The target was the periplasmic heavy metal sensor from Massilia.

Target sequence: MNPHKHSHPHHHGHPDGEHGPKRRGRRWLVGAALGLAAGAMSLAGASFAGEGRGMHGHRGHFAAMDPADAAKHIDRMVEHLLSDGTAEQKARLSAIAKAAFADLQPMHREHKASRHKAHALLSAPTIDRVALEQLRVDEVQRLDHVSKRILEAVADAADVLTPEQRVRFAAHMKKRMQ

Starting binder sequence: DEPLTPAEEKMDDALAKMMDFLENGGDPKDFEKYEKQFMEGMDLSDDPLMNPIYMFIYLFFSFLYALAKAKQ

Folding the sequences together gives this model.
Amino acid sequence: MNPHKHSHPHHHGHPDGEHGPKRRGRRWLVGAALGLAAGAMSLAGASFAGEGRGMHGHRGHFAAMDPADAAKHIDRMVEHLLSDGTAEQKARLSAIAKAAFADLQPMHREHKASRHKAHALLSAPTIDRVALEQLRVDEVQRLDHVSKRILEAVADAADVLTPEQRVRFAAHMKKRMQ
Amino acid sequence: DEPLTPAEEKMDDALAKMMDFLENGGDPKDFEKYEKQFMEGMDLSDDPLMNPIYMFIYLFFSFLYALAKAKQ
């Protein structure tokens, strides 16, 4: 049952008059927070042929993909691109990617829910500062978990590579970060 | 299920095209175009956590592509 409390408009301070942080102001924070994420600071502009749906949106292929479907795609890609790898290398890489996908997918959903909740709290007729502080704490904890999980997956994948492969991969990633 | 933002749609579409390339092959210039599309979507995002599953998938696809290129 949804009891609620309708959020009748706050009397004055219309919420859309002021806002959260600006997009430009937060990009450097994203870069600082994700330090290891490749390509996050690159601003290569290119014409985009397809158009997002923007207003009515829809579920993304990867954000909502069933883990069993993700596993099939991971197996196909690893088998196709590492066809000359040992069976052990392929199995390790596939397992690493599958586990990371399974762990990160719910974190993605929780993050989106938290952003939605923040918007709702900041648009309410009165500002619940206790709820906002708890949301901030939860997001900091989630950021810590996400960055650790991604680093763990990257490190595990690097262990599958030979030293020579690691050097080439690192050079490739550095080129894209520029 | 929550709908994707325009930035997330751009990233998701790029990843889908990259995945098809990695599974079926294609022109390397197209893969580079899809990488640029992903980066453009990321630049449109102002979310400090960004989409962690998209970042992991992008890193994984880049890793596989680098391995395939190293064999040439």

All structures and binding outcomes below came from computation, and none was measured.

## Step 1: position 47

With D to E at position 47, the binder was predicted to hold the target less firmly than the starting design, the first baseline. From a loop, D47 had hydrogen-bonded to target H111. Glutamate keeps the charge but reaches farther, which may have spoiled that geometry. The variant could not be placed reliably, so its contacts remained unknown.

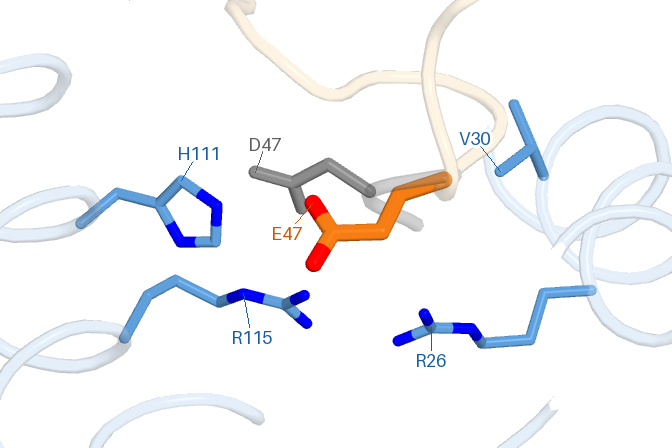
D to E at position 47, overlaid on the baseline pose near target H111 and R115, with the old side chain gray, the new one orange and target residues blue. Only one of the repeated predictions is pictured each time, with dashes for its possible hydrogen bonds; the discussion ignores those that don't recur across predictions.

## Step 2: positions 9 and 60

The binder with E to P at position 9 and F to W at position 60 was a weaker predicted hit and was dropped. E9, in helix 1, had made no steady target contact, while F60, in helix 3, had rested against target I74 and A97. Proline might have strained the helix, or tryptophan crowded the site, but no dependable pose emerged.

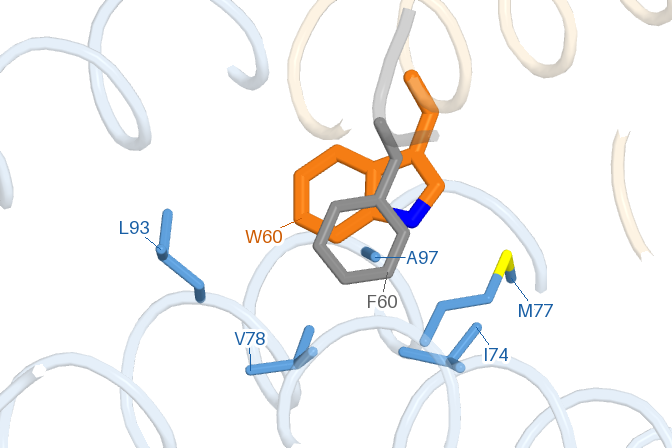
F to W at position 60, near target I74, V78 and A97.

## Step 3: positions 43 and 60

In the variant with D to W at position 43 and F to S at position 60, the predicted hold was far weaker, and the baseline stayed. D43, in helix 2, had lacked a steady partner. Small, polar serine probably could not cover target I74 and A97 as F60 had, although the pose was uncertain and the tryptophan may also have contributed.

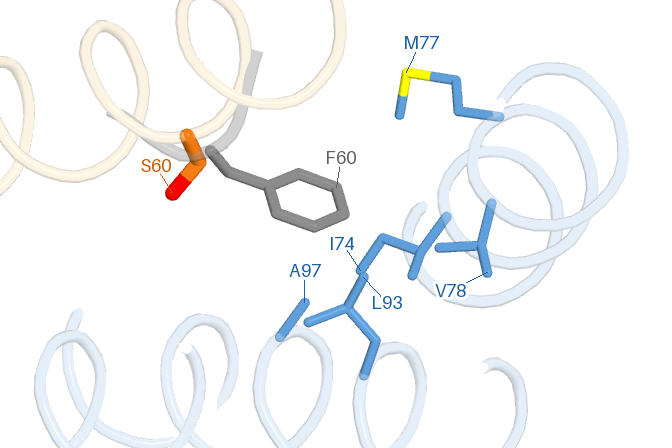
F to S at position 60, overlaid on the baseline pose near target I74 and A97.

## Step 4: positions 53 and 60

With I to P at position 53 and F to I at position 60, the modelled binder held less firmly and was set aside. I53, early in helix 3, had touched target A63, F101, Q105 and H108. Proline offers less reach and no backbone NH, and isoleucine is smaller than the ring it replaced. Either could have mattered, and no trustworthy pose showed which.

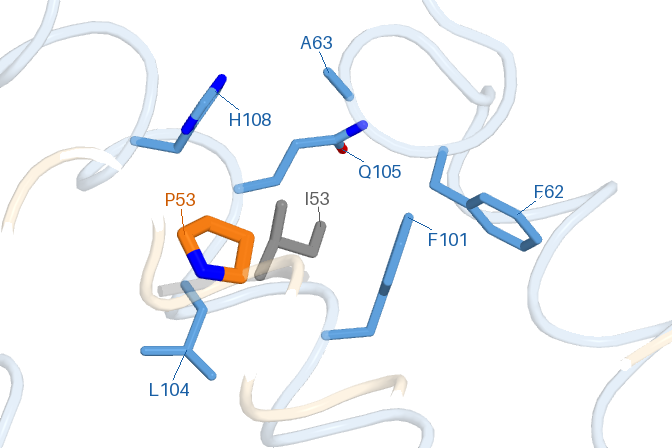
I to P at position 53, overlaid on the baseline pose near target F101, Q105 and H108.

## Step 5: positions 56 and 60

F to N at position 56, together with F to L at position 60, gave a far weaker predicted hit that was discarded. A helical turn apart, the two rings had covered target I74, A97, A100 and L104. The new pose was unresolved, but a polar amide would be expected to suit this hydrophobic patch poorly.

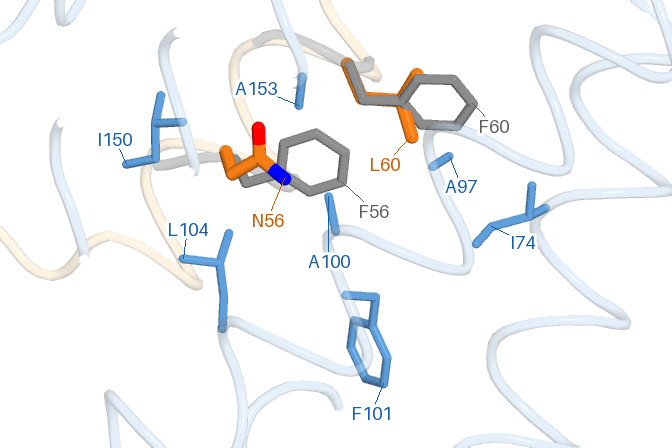
F to N at position 56 and F to L at position 60, overlaid on the baseline pose near target I74, A97 and L104.

## Step 6: positions 63 and 69

In the variant with F to L at position 63 and K to M at position 69, both in helix 3, the computed hold was far stronger. This became the baseline.

F63 had touched target L93, L161 and F169, and leucine kept L161 and F169. Position 69 made no steady target contact before or after. The pose shifted, with binder E35 gaining a hydrogen bond to target H172 and binder N51 losing one to target H108. The smaller leucine may have let the helix seat better, but neither substitution was tested alone.

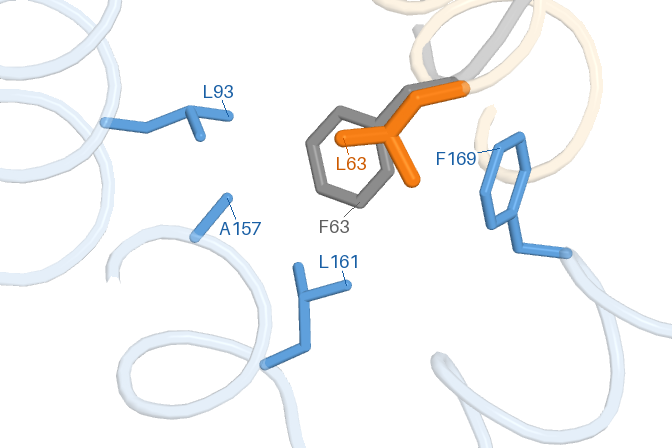
F to L at position 63, near target L93, L161 and F169.

## Step 7: positions 8 and 19

With E to Y at position 8 and M to P at position 19, the binder was predicted to hold less firmly, so the baseline stood. Tyrosine gave up E8's salt bridge to target K112 and found no steady replacement. M19 had spanned target F62, H73 and M77, whereas proline reached only F62. The pose moved, perhaps because proline also distorted helix 1.

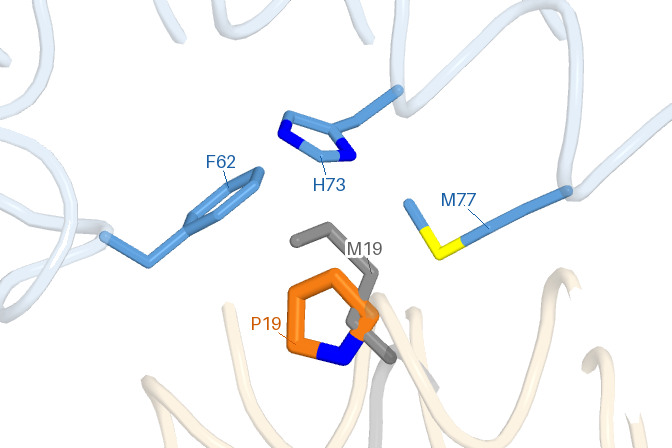
M to P at position 19, near target F62, H73 and M77.

## Step 8: position 60

The binder with only F to L at position 60 was a weaker predicted hit and was not kept. In this baseline, F60 lay against target I74, V78 and A97, but leucine retained just A97. Since both side chains are hydrophobic, the loss suggested that the site needed the size and shape of the phenyl ring.

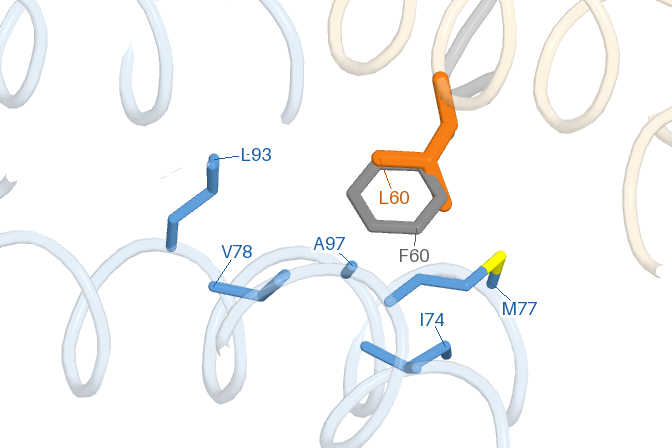
F to L at position 60, near target I74, V78 and A97.

## Step 9: positions 66 and 67

In the variant with A to K at position 66 and L to A at position 67, the modelled hold was far weaker, and both were rejected. A66 had sat against target F169 and H172, while lysine kept only H172. Alanine at 67 scarcely reached target L82 and Q165, which leucine had contacted.

The pose shifted, and binder F60 lost target I74. Adding charge and removing hydrophobic bulk near the end of helix 3 may therefore have unsettled packing farther along it.

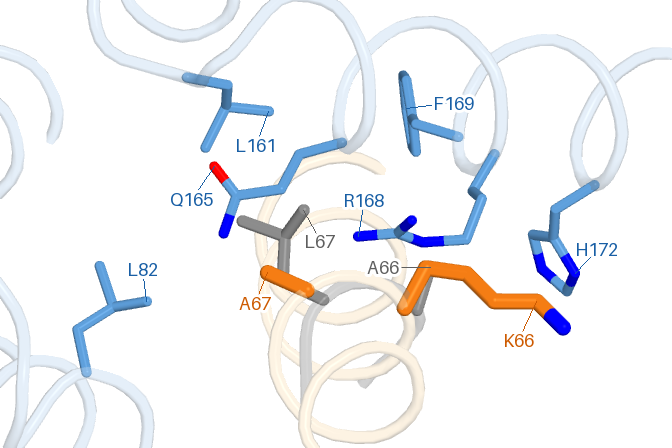
A to K at position 66 and L to A at position 67, near target L82, Q165, F169 and H172.

## Step 10: position 66

With A to V at position 66, the binder was predicted to hold more firmly and became the baseline. Valine preserved the contacts with target F169 and H172 and added R168, suggesting room for a little more nonpolar bulk. The pose also adjusted, and binder D1 took over from E8 in the salt bridge to target K112.

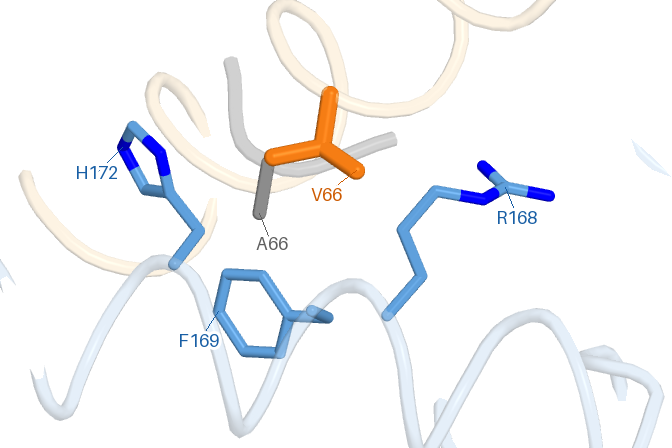
A to V at position 66, near target R168, F169 and H172.

## Step 11: positions 50 and 61

M to S at position 50, with F to M at position 61, gave a comparable predicted hit, leaving the baseline in place. M50, in helix 3, had lain across target H108, H111 and K112. Serine touched only H108 but hydrogen-bonded to it, possibly offsetting the lost packing. Methionine at 61 kept the ring's contacts with target F62 and M77. The salt bridge to target K112 passed from binder D1 back to E8.

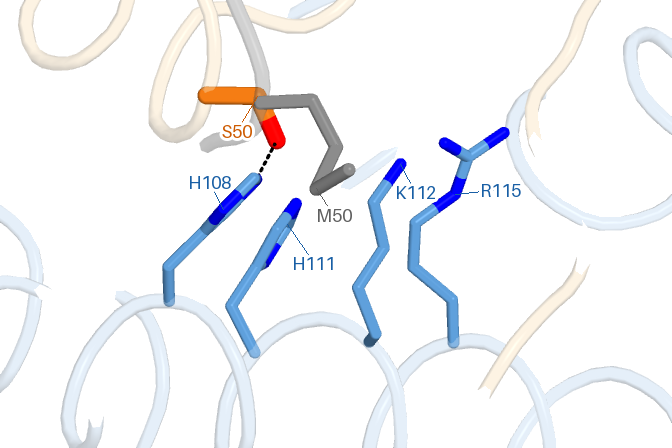
M to S at position 50, near target H108, H111 and K112.

## Step 12: position 71

In the variant with K to Q at position 71, the predicted hold was essentially unchanged, as was the baseline. K71, in the terminal loop, had no steady partner by this stage. Glutamine touched target L82, and binder A70 met target R168, but these peripheral contacts apparently added little.

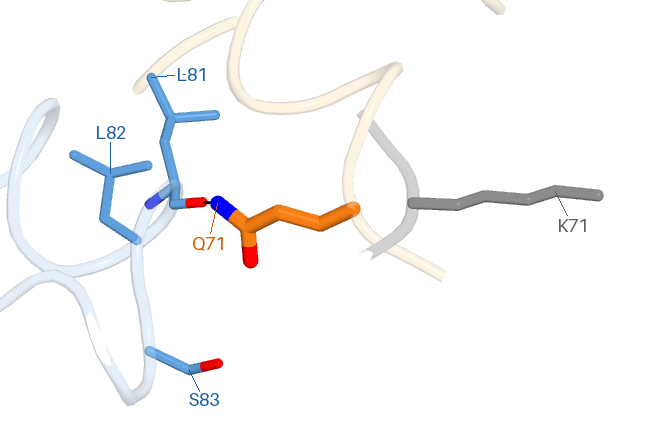
K to Q at position 71, near target L81, L82 and S83.

## Step 13: positions 12 and 57

With D to Q at position 12 and I to M at position 57, the modelled binder held far less firmly and was abandoned. D12, in helix 1, had hydrogen-bonded to both the side chain and backbone of target H61. Glutamine bonded instead to the backbone of target G60 and F62. In helix 3, methionine touched target F62 as isoleucine had.

The pose shifted, and binder L4 lost a backbone hydrogen bond to target H58. Short, charged aspartate may have suited this stretch of the target better, but the contacts did not fully explain so large a drop.

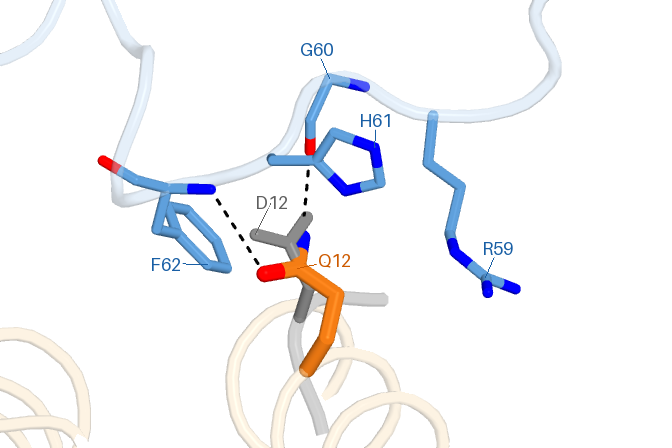
D to Q at position 12, near target G60, H61 and F62.

## Step 14: positions 19 and 52

The binder with M to Q at position 19 and P to L at position 52 was a stronger predicted hit and became the baseline. Glutamine kept methionine's contact with target F62, lost M77, and turned packing against H73 into a hydrogen bond.

P52, early in helix 3, had only grazed target I150, whereas leucine settled against V146 and S147. Next to it, binder I53 gained target M107. Both the polar pairing and the fuller packing could have helped, and their shares were not separated.

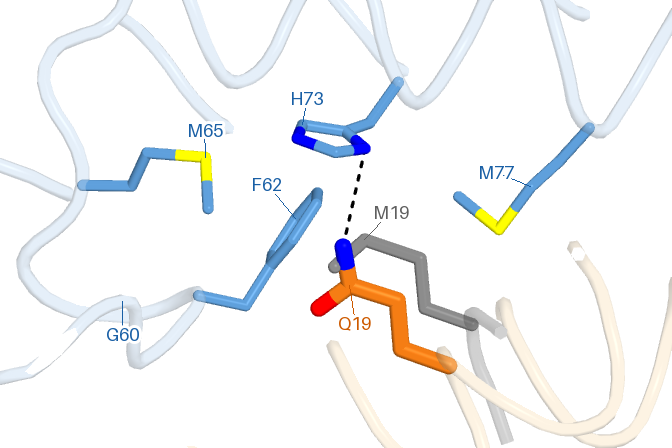
M to Q at position 19, near target F62, H73 and M77.

## Step 15: positions 37 and 59

In the variant with Q to E at position 37 and L to M at position 59, the computed hold was about the same, so neither was carried forward. Position 37, in helix 2, had no steady target contact in either form. In helix 3, L59 had touched target F169 and M173, and methionine kept F169. A new salt bridge from binder D13 to target R59 may have balanced the lost packing.

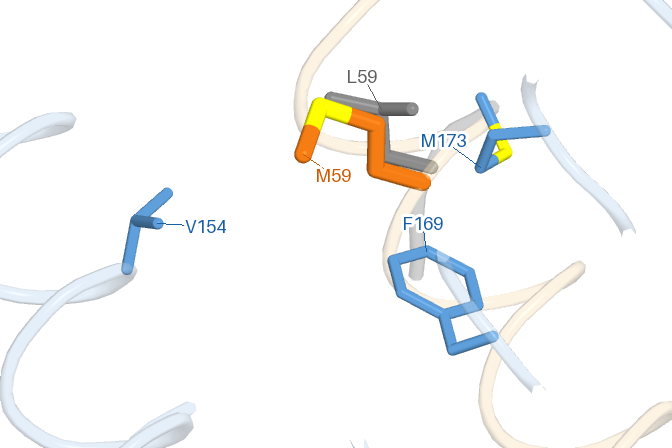
L to M at position 59, near target F169 and M173.

## Step 16: positions 22 and 60

With L to S at position 22 and F to Q at position 60, the binder was predicted to hold less firmly, and the baseline remained. L22, in helix 1, had covered target M77 and L81. Serine lost L81, though its backbone hydrogen-bonded to target H80. F60 had contacted target I74, A97 and F101, while glutamine only brushed A97. The pose shifted, and the polar replacements seemed poor matches for these hydrophobic surfaces.

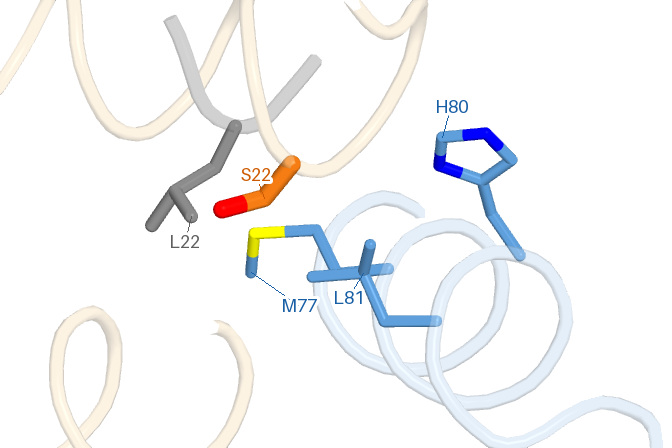
L to S at position 22, near target M77, H80 and L81.

## What the predictions favored

The best design came from step 14, with a confidently modelled interface and far stronger predicted binding than the start. It carried M to Q at position 19, P to L at position 52, F to L at position 63, A to V at position 66 and K to M at position 69.

Final binder sequence: DEPLTPAEEKMDDALAKMQDFLENGGDPKDFEKYEKQFMEGMDLSDDPLMNLIYMFIYLFFSLLYVLAMAKQ

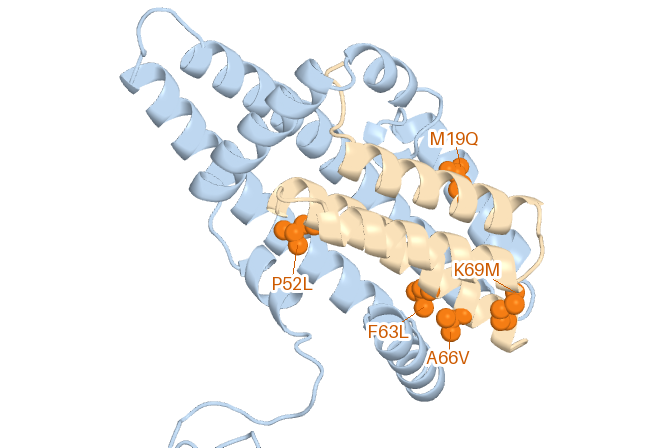
The final complex, with the target pale blue, the binder pale orange and side chains that differ from the start shown as orange spheres.

The predictions favored a hydrophobic face on helix 3, with each side chain sized to its site. Binder F56 and F60 covered the patch formed by target I74, A97, F101 and L104, with L52 and I53 extending the contact. Every variant that replaced F60 fared worse, although only leucine was tested alone. Farther along, the favored residues were leucine at 63 against target L161 and F169, valine at 66 against target F169 and H172, and leucine at 67 against target L82.

On helix 1, the models favored a mix: aspartate at 12 for target H61, glutamine at 19 for target H73, and leucine at 22 for target M77 and L81. Aspartate was also preferred to glutamate at loop position 47, beside target H111. Positions 37, 50, 59, 61 and 71 tolerated the substitutions tried.

The predictions argued against new helical prolines, polar residues at 22, 56 or 60, and lysine at 66 with alanine at 67. These cautions all came from paired substitutions, so they were less certain than the preferences for F60, V66 and D47.